Q: The target is an ASCH domain-containing protein, with this sequence: MFHHLKILPEHFIPVLEGVKLAELRKNDRNYQVGDILVLCEWNGEYTGEACEREVVHVADVGSYLPGYVLLSMRVANEADNIPSK

The starting binder is a nanobody, with this sequence: QLQLVESGGGLVQAGGSLRLSCTASGFSYTMGWFRQGPGKEREFVASILVRSGFTYYADSVKGRFTISRDNAKNTLYLQMNSLKSEDTAVYYCAASRRLSLFNADGYEYWGKGTRVTVSS

Predicted structure:
Amino acid sequence: MFHHLKILPEHFIPVLEGVKLAELRKNDRNYQVGDILVLCEWNGEYTGEACEREVVHVADVGSYLPGYVLLSMRVANEADNIPSK
Amino acid sequence: QLQLVESGGGLVQAGGSLRLSCTASGFSYTMGWFRQGPGKEREFVASILVRSGFTYYADSVKGRFTISRDNAKNTLYLQMNSLKSEDTAVYYCAASRRLSLFNADGYEYWGKGTRVTVSS
């Protein structure tokens, strides 16, 4: 499953650099392990840049923030999703 | 390295339809269409993320143009409906090994273009 999400530039850049490995999100999409996050940089409008990350763990953080999950993610494997020529 | 070949351009009356095709010789993460009208700067038209199928459109074409892709043929399409004289341009197929949505600078590979002329 692919999820198209807006992400602020201040969070997008650390994701690209490999420093930010998690996303805190309202679980309005029923996120599952193996889903792909398409993180689109957005600062009130789309900047035109995006990246893909695979969800590898879903933590229910509802005791801290009702309705939210913490999504642990990794770089989506380039080889697994490369279309054939 | 990555080659893009457009086809399907031509002369069409306003209100008509035209379908552009672009065959790619290799993999990319994003494919898109840009256009350049006479005396104008190149502008974004539409893009598609190859793996997710997510699409993004310029406001000027939203609702009238449809971008799509045939993965088996590695071919990108642009269905253009309700054409206007303002759509007259050379249309370029482009591909990116980054997930750029609409920034031309993020596209490394470009076709030679196919001309679309919309007569009023």

Where do they meet?

A: The site spans target strands carrying F2, H4, C40 and A50 to E52, plus the loop from Y46 to E49. The binder's CDR2 lies against target F2, H4 and E52, its CDR3 follows the stretch from Y46 to E52, and its CDR1 sits near the target's C-terminal end. Numbering is sequential along each chain, not by an antibody scheme. All structures and outcomes here are computed, not measured in an assay.

Q: If S52A is made in the binder's CDR2, does binding suffer?

A: No, predicted binding improves greatly, and this mutant becomes the current lead. Both serine and alanine rest against target F2, but the neighbours shift. Binder F54 gains contact with target F2 and V38, while binder Y56 leaves target Y46 and hydrogen-bonds to H4. Removing the hydroxyl probably lets CDR2 settle more closely onto this nonpolar patch.

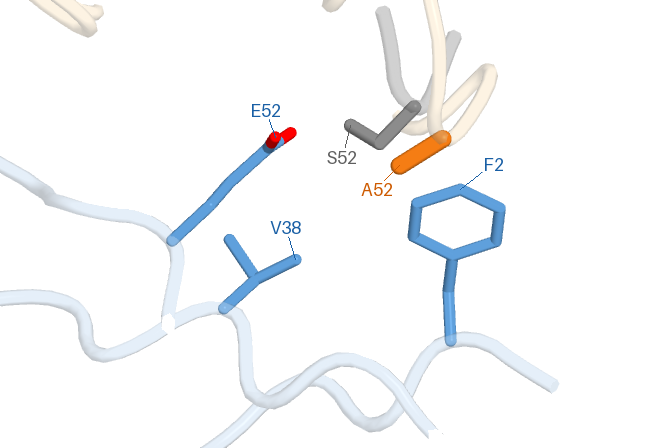
S52A is shown with target F2, V38 and E52, the old side chain in gray, the new one in orange and target residues in blue. Here and below, any dashes link polar atoms that lie close in one sampled model; the text counts only contacts that most of the models share.

Q: Choose one label for F102G in CDR3: beneficial, detrimental or neutral.

A: Detrimental, and strongly so in the prediction. Binder F102 lies across target Y46, T47 and G48, whereas the mutant cannot be placed reliably. Glycine removes the whole ring and makes the backbone more flexible, and either could loosen the hold on that loop.

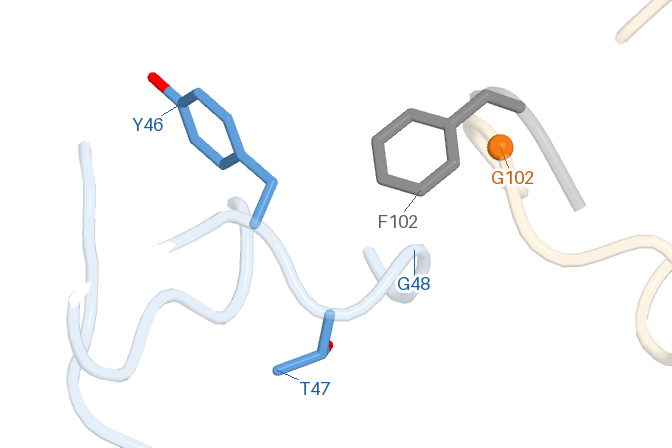
F102G is shown with target Y46, T47 and G48.

Q: True or false: relative to the current lead, F54I in CDR2 favors binding.

A: False; it is predicted to disfavor binding heavily. The phenylalanine touches target F2, H4 and V38, while isoleucine keeps only H4. Hydrophobicity alone seems insufficient, as the shorter, branched side chain does not span the patch that the flat ring covers.

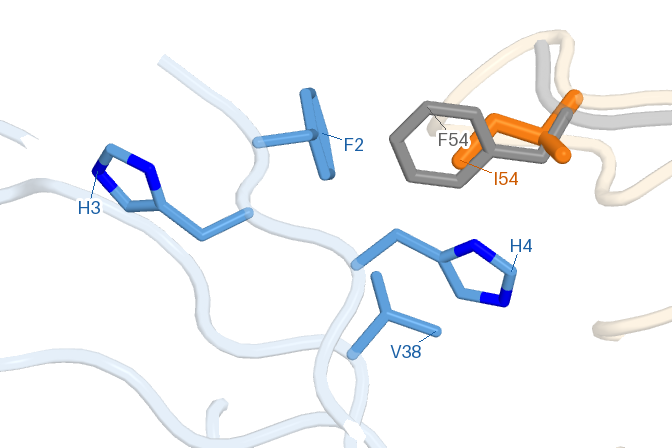
F54I is shown with target F2, H3, H4 and V38.

Q: Is the A52T+F54L mutant a stronger binder?

A: No, it is modelled as a far weaker one. In the current lead, binder A52 and F54 share target F2, and F54 also reaches H4 and V38. The mutant has no dependable pose. Threonine may crowd the alanine's spot and leucine may cover less than the ring, but their effects cannot be separated here.

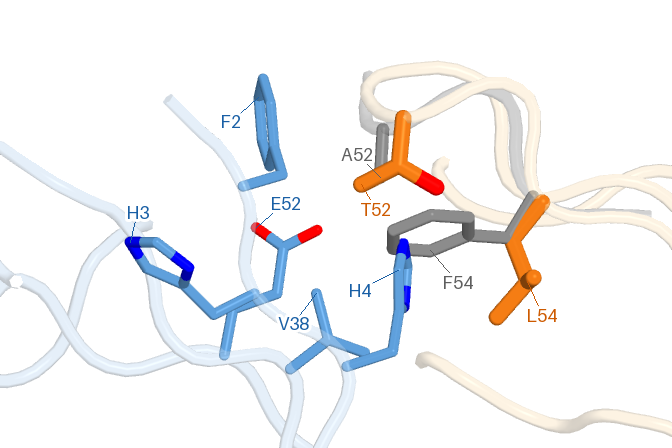
A52T+F54L is shown with target F2, H3, H4, V38 and E52.

Q: Does F54N lose or gain affinity relative to the current lead?

A: It loses a great deal of predicted affinity. A small polar amide replaces the ring that meets target F2, H4 and V38, and the binder's placement becomes uncertain. Asparagine is presumably a poor match for such a largely nonpolar surface.

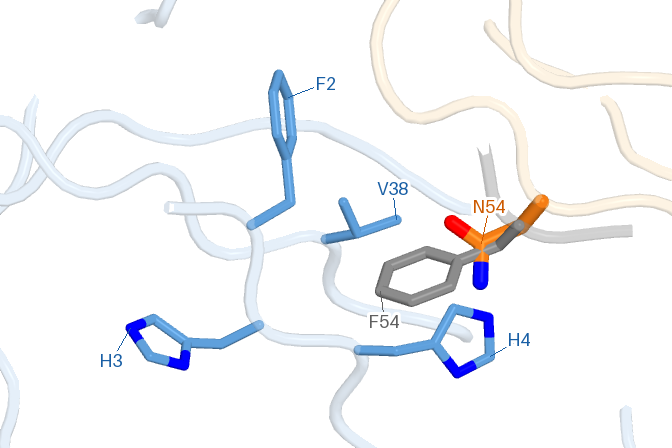
F54N is shown with target F2, H3, H4 and V38.

Q: Would binding suffer with R51T+F102S, which changes both CDR2 and CDR3?

A: Yes, it is expected to suffer badly. Binder R51 leans on target F2 and forms a salt bridge with E52, while binder F102 covers target Y46 to G48. No trustworthy pose emerges for the mutant. Threonine lacks the charge and serine lacks the ring, so either mutation could be responsible.

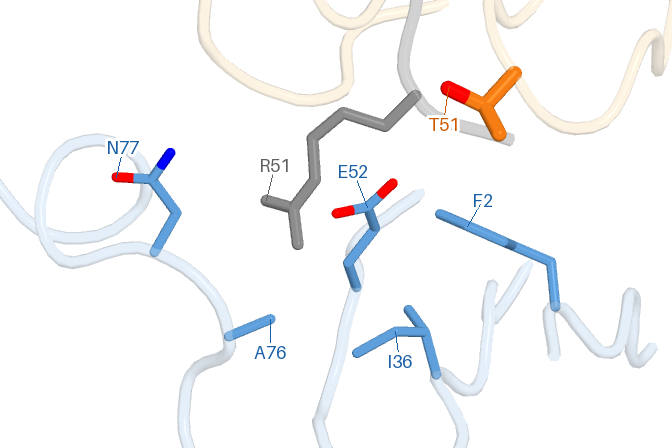
R51T is shown with target F2, I36, E52, A76 and N77.

Q: Is L101Q+F102N in CDR3 beneficial, detrimental or neutral?

A: Detrimental, by a large computed margin. Binder L101 nestles against target C40, G48 and A50, and its backbone hydrogen-bonds to that of G48. With binder F102 beside it, it presents a nonpolar face to the target loop. Two polar amides probably spoil that fit, though the mutant's pose is too uncertain to show how.

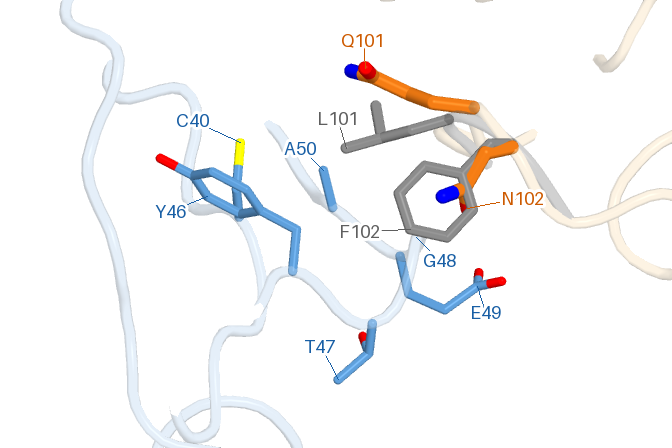
L101Q+F102N is laid onto the earlier design's pose, with target C40 and Y46 to A50.

Q: True or false: Y29W+R51H, in CDR1 and CDR2, favors binding.

A: False; predicted binding is weaker. Binder position 29 only grazes the target, at N77 and A79 as tyrosine and at E52, A79 and D80 as tryptophan. Binder H51 still touches target F2, but meets E52 through packing and a hydrogen bond instead of a salt bridge. Losing the charge pair is a plausible cause, although the tryptophan may contribute.

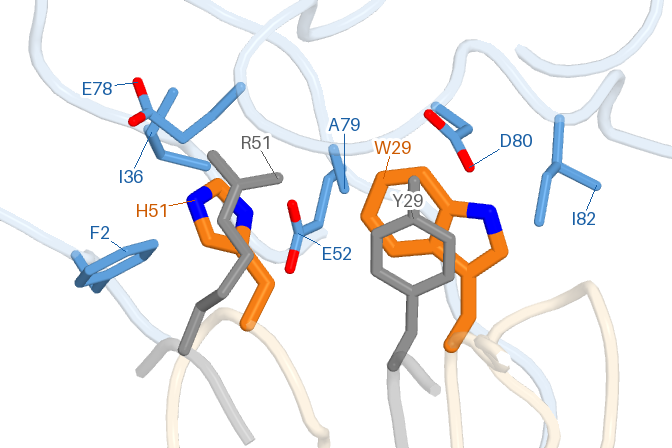
Y29W+R51H is shown with target residues including F2, E52, A79 and D80.

Q: Does R98N+L101E in CDR3 make a stronger binder?

A: No, a much weaker one in the prediction. Binder R98 only brushes target E49, whereas binder L101 is seated against C40, G48 and A50. The mutant finds no convincing placement. A carboxylate in that nonpolar spot should be costly, and both mutations make the loop more negative near target E49, so neither takes the blame alone.

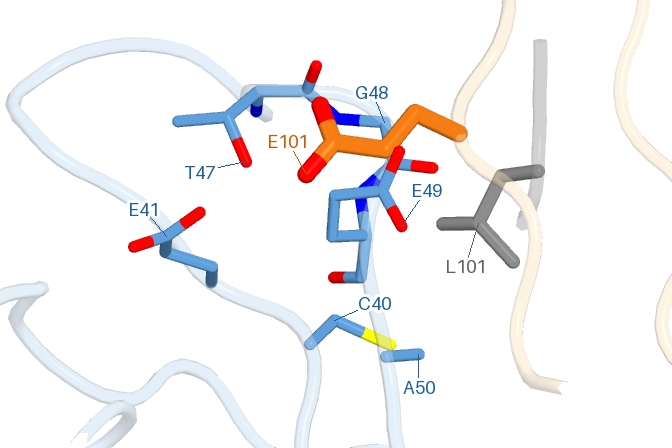
L101E is laid onto the earlier design's pose, with target C40, E41 and T47 to A50.

Q: Is affinity lost or gained with S100R, also in CDR3?

A: Predicted affinity is gained, so the current lead now carries S52A+S100R. The serine hydrogen-bonds to target E49, while arginine lies along that glutamate and forms a salt bridge with it, which probably explains the gain. Elsewhere, binder R51 adds a hydrogen bond to the backbone of target A76, and binder L101 trades target A50 for Y46. Binder L99 loses its backbone hydrogen bond with target A50, and binder N103 its contact with target G48.

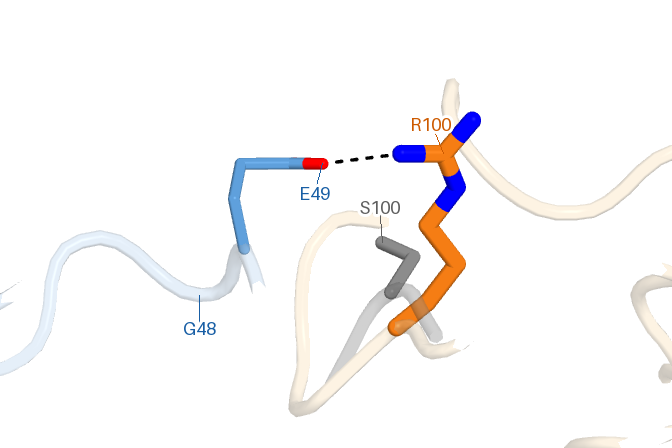
S100R is shown with target G48 and E49.

Q: If R98S is made, does binding suffer?

A: No, it is predicted to hold steady, and the current lead stays unchanged. In this lead, binder R98 rests on target A79 and I82, while serine makes no lasting contact. Those contacts of the arginine apparently add little.

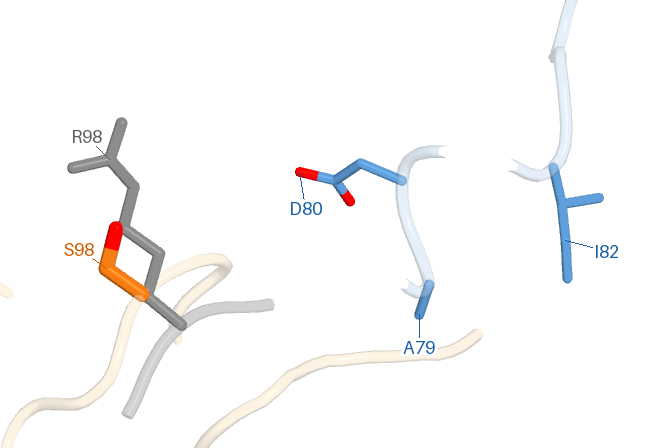
R98S is shown with target A79, D80 and I82.

Q: Which label fits N103R in CDR3: beneficial, detrimental or neutral?

A: Neutral, as computed, so it is not carried forward. Binder N103 hydrogen-bonds to target E49 and the backbone of T47. Arginine merely skims both, and binder L101 loses contact with target Y46. The asparagine's bonds seem dispensable, and a positive charge near target E49 does not automatically form a salt bridge.

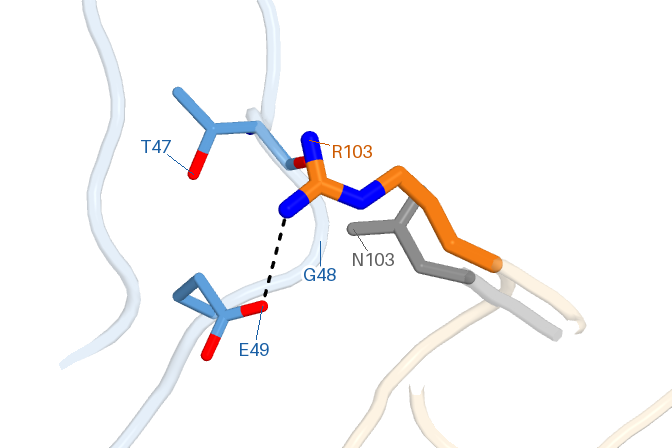
N103R is shown with target T47, G48 and E49.

Q: True or false: R51S+R100H favors binding over the current lead.

A: False; modelled binding falls sharply. Binder S51 keeps contact with target F2 but lacks the salt bridge to E52 and the hydrogen bond to the A76 backbone. Binder H100 offers target E49 a hydrogen bond in place of a salt bridge. Binder L101 also regains target A50, while binder F54 loses target H3. Giving up both charge pairs is the likely cost, with each one's share unknown.

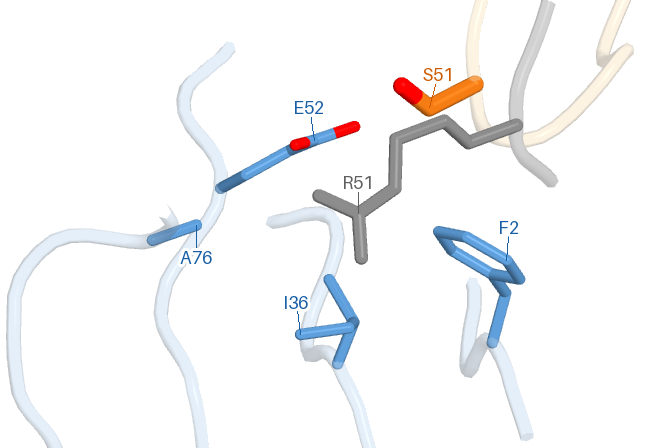
R51S is shown with target F2, I36, E52 and A76.

Q: Is Y29S+Y107F, in CDR1 and CDR3, a stronger binder?

A: Yes, it is predicted to be stronger, and both mutations join the current lead. Binder Y29 rests against target N77, whereas serine hydrogen-bonds to it. Binder R51 now touches N77 too, and binder L101 moves from target Y46 back to A50. Binder position 107 makes no consistent target contact with either ring. The new hydrogen bond may help, but F107 could act through loop shape, so the credit belongs to the pair.

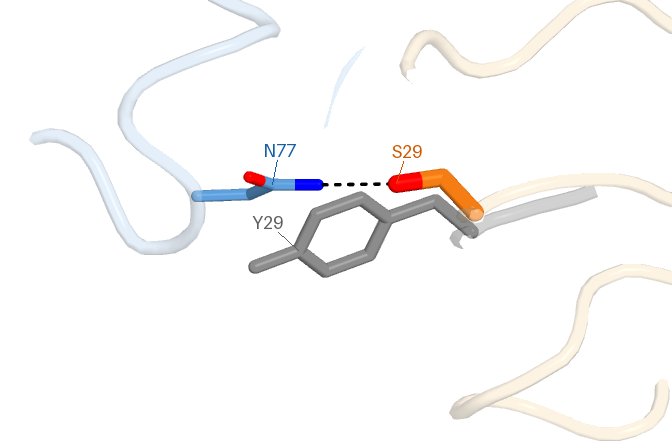
Y29S is shown with target N77.

Q: Does L99W in CDR3 lose or gain affinity?

A: It loses predicted affinity, by a wide margin. Binder L99 lies along target A50, C51 and E52. Tryptophan reaches F2, V38, A50 and E52 and makes a backbone hydrogen bond with A50. However, binder S29 and R51 lose their contacts with target N77, and binder R98 loses target A79. The bulky ring may win its own contacts by displacing its neighbours.

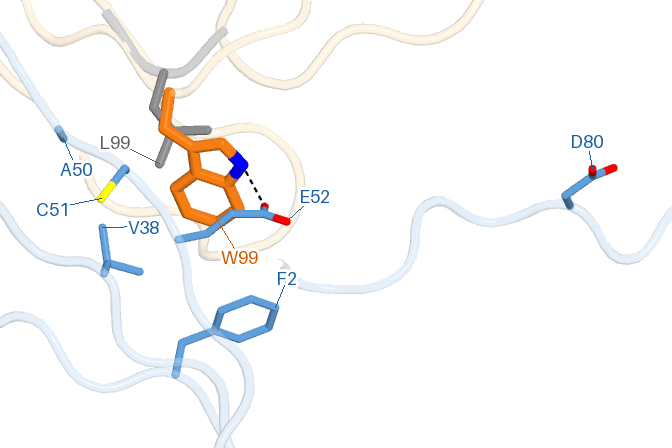
L99W is shown with target F2, V38, A50, C51, E52 and D80.

Q: Would F102L make binding suffer?

A: Yes, severely, according to the prediction. Phenylalanine covers target Y46, T47 and G48, while leucine reaches only G48. Binder L101 picks up target Y46, and binder R98 loses target A79. Together with F102G, this suggests that the target loop needs the breadth of a ring.

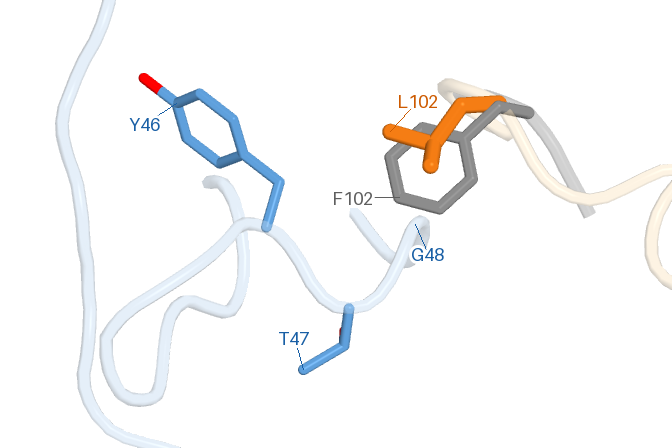
F102L is shown with target Y46, T47 and G48.

Q: Choose a label for L99Y: beneficial, detrimental or neutral.

A: Detrimental, with a large predicted loss. Tyrosine keeps leucine's contacts with target A50, C51 and E52, and adds hydrogen bonds to E52 and the A50 backbone. Yet binder S29 loses its bond to target N77, and binder R98 and L101 come away from target A79 and C40, respectively. As with tryptophan, a larger side chain seems to disturb the surrounding fit.

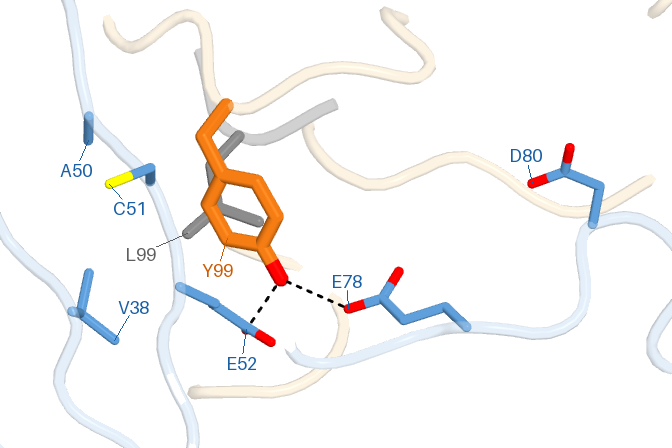
L99Y is shown with target V38, A50, C51, E52, E78 and D80.

Q: True or false: F54T favors binding relative to the current lead.

A: False; it is expected to weaken binding. In this lead, binder F54 spans target F2, H3, H4 and V38. Threonine touches only H4 and hydrogen-bonds to it, while binder Y56 loses its own bond to H4. That exchange apparently cannot make up for the ring's coverage.

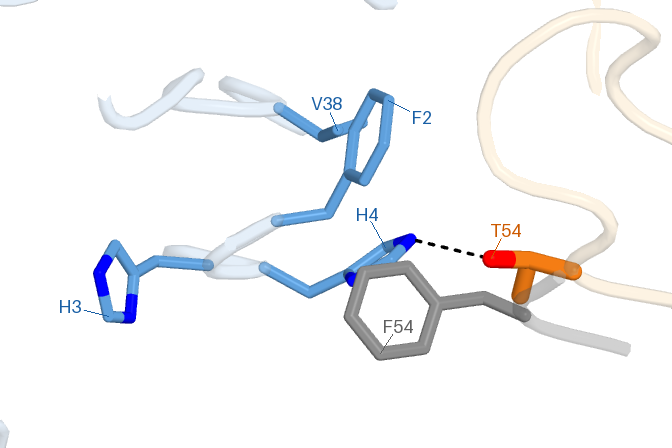
F54T is shown with target F2, H3, H4 and V38.

Q: Which design ranks best overall?

A: The one carrying Y29S+S52A+S100R+Y107F. It is predicted to bind far better than the start, and its interface is modelled with confidence.

Its sequence is: QLQLVESGGGLVQAGGSLRLSCTASGFSSTMGWFRQGPGKEREFVASILVRAGFTYYADSVKGRFTISRDNAKNTLYLQMNSLKSEDTAVYYCAASRRLRLFNADGFEYWGKGTRVTVSS

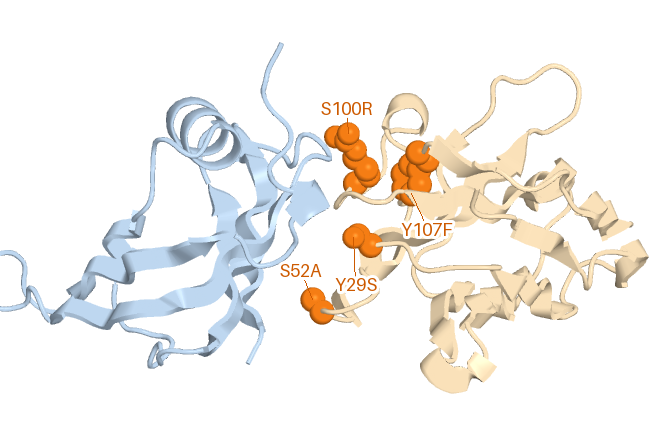
The whole final complex is shown with the target in pale blue, the binder in pale orange and the side chains that differ from the start as orange spheres.

Q: What does this target want from a binder?

A: The predictions favor a closely fitted nonpolar core with charge pairs beside it. The core has phenylalanine at binder position 54, over target F2, H3, H4 and V38, and another at binder 102, over target Y46 to G48. Alanine suits binder 52 better than serine does, and leucine suits binder 99, along target A50 to E52. Leucine also appears to suit binder 101, against target C40, G48 and A50, though that evidence comes from double mutants.

For the charge pairs, the predictions favor arginine at binder 100, facing target E49, and probably at binder 51, facing target E52, again judging from double mutants. Binder S29 and F107 are favored together, while positions 98 and 103 each tolerate a substitution.

The changes to avoid, on these predictions, are smaller or nonaromatic residues at binder 54 and 102, bulky rings at 99 and, less certainly, polar residues at 101 or loss of the positive charge at 51.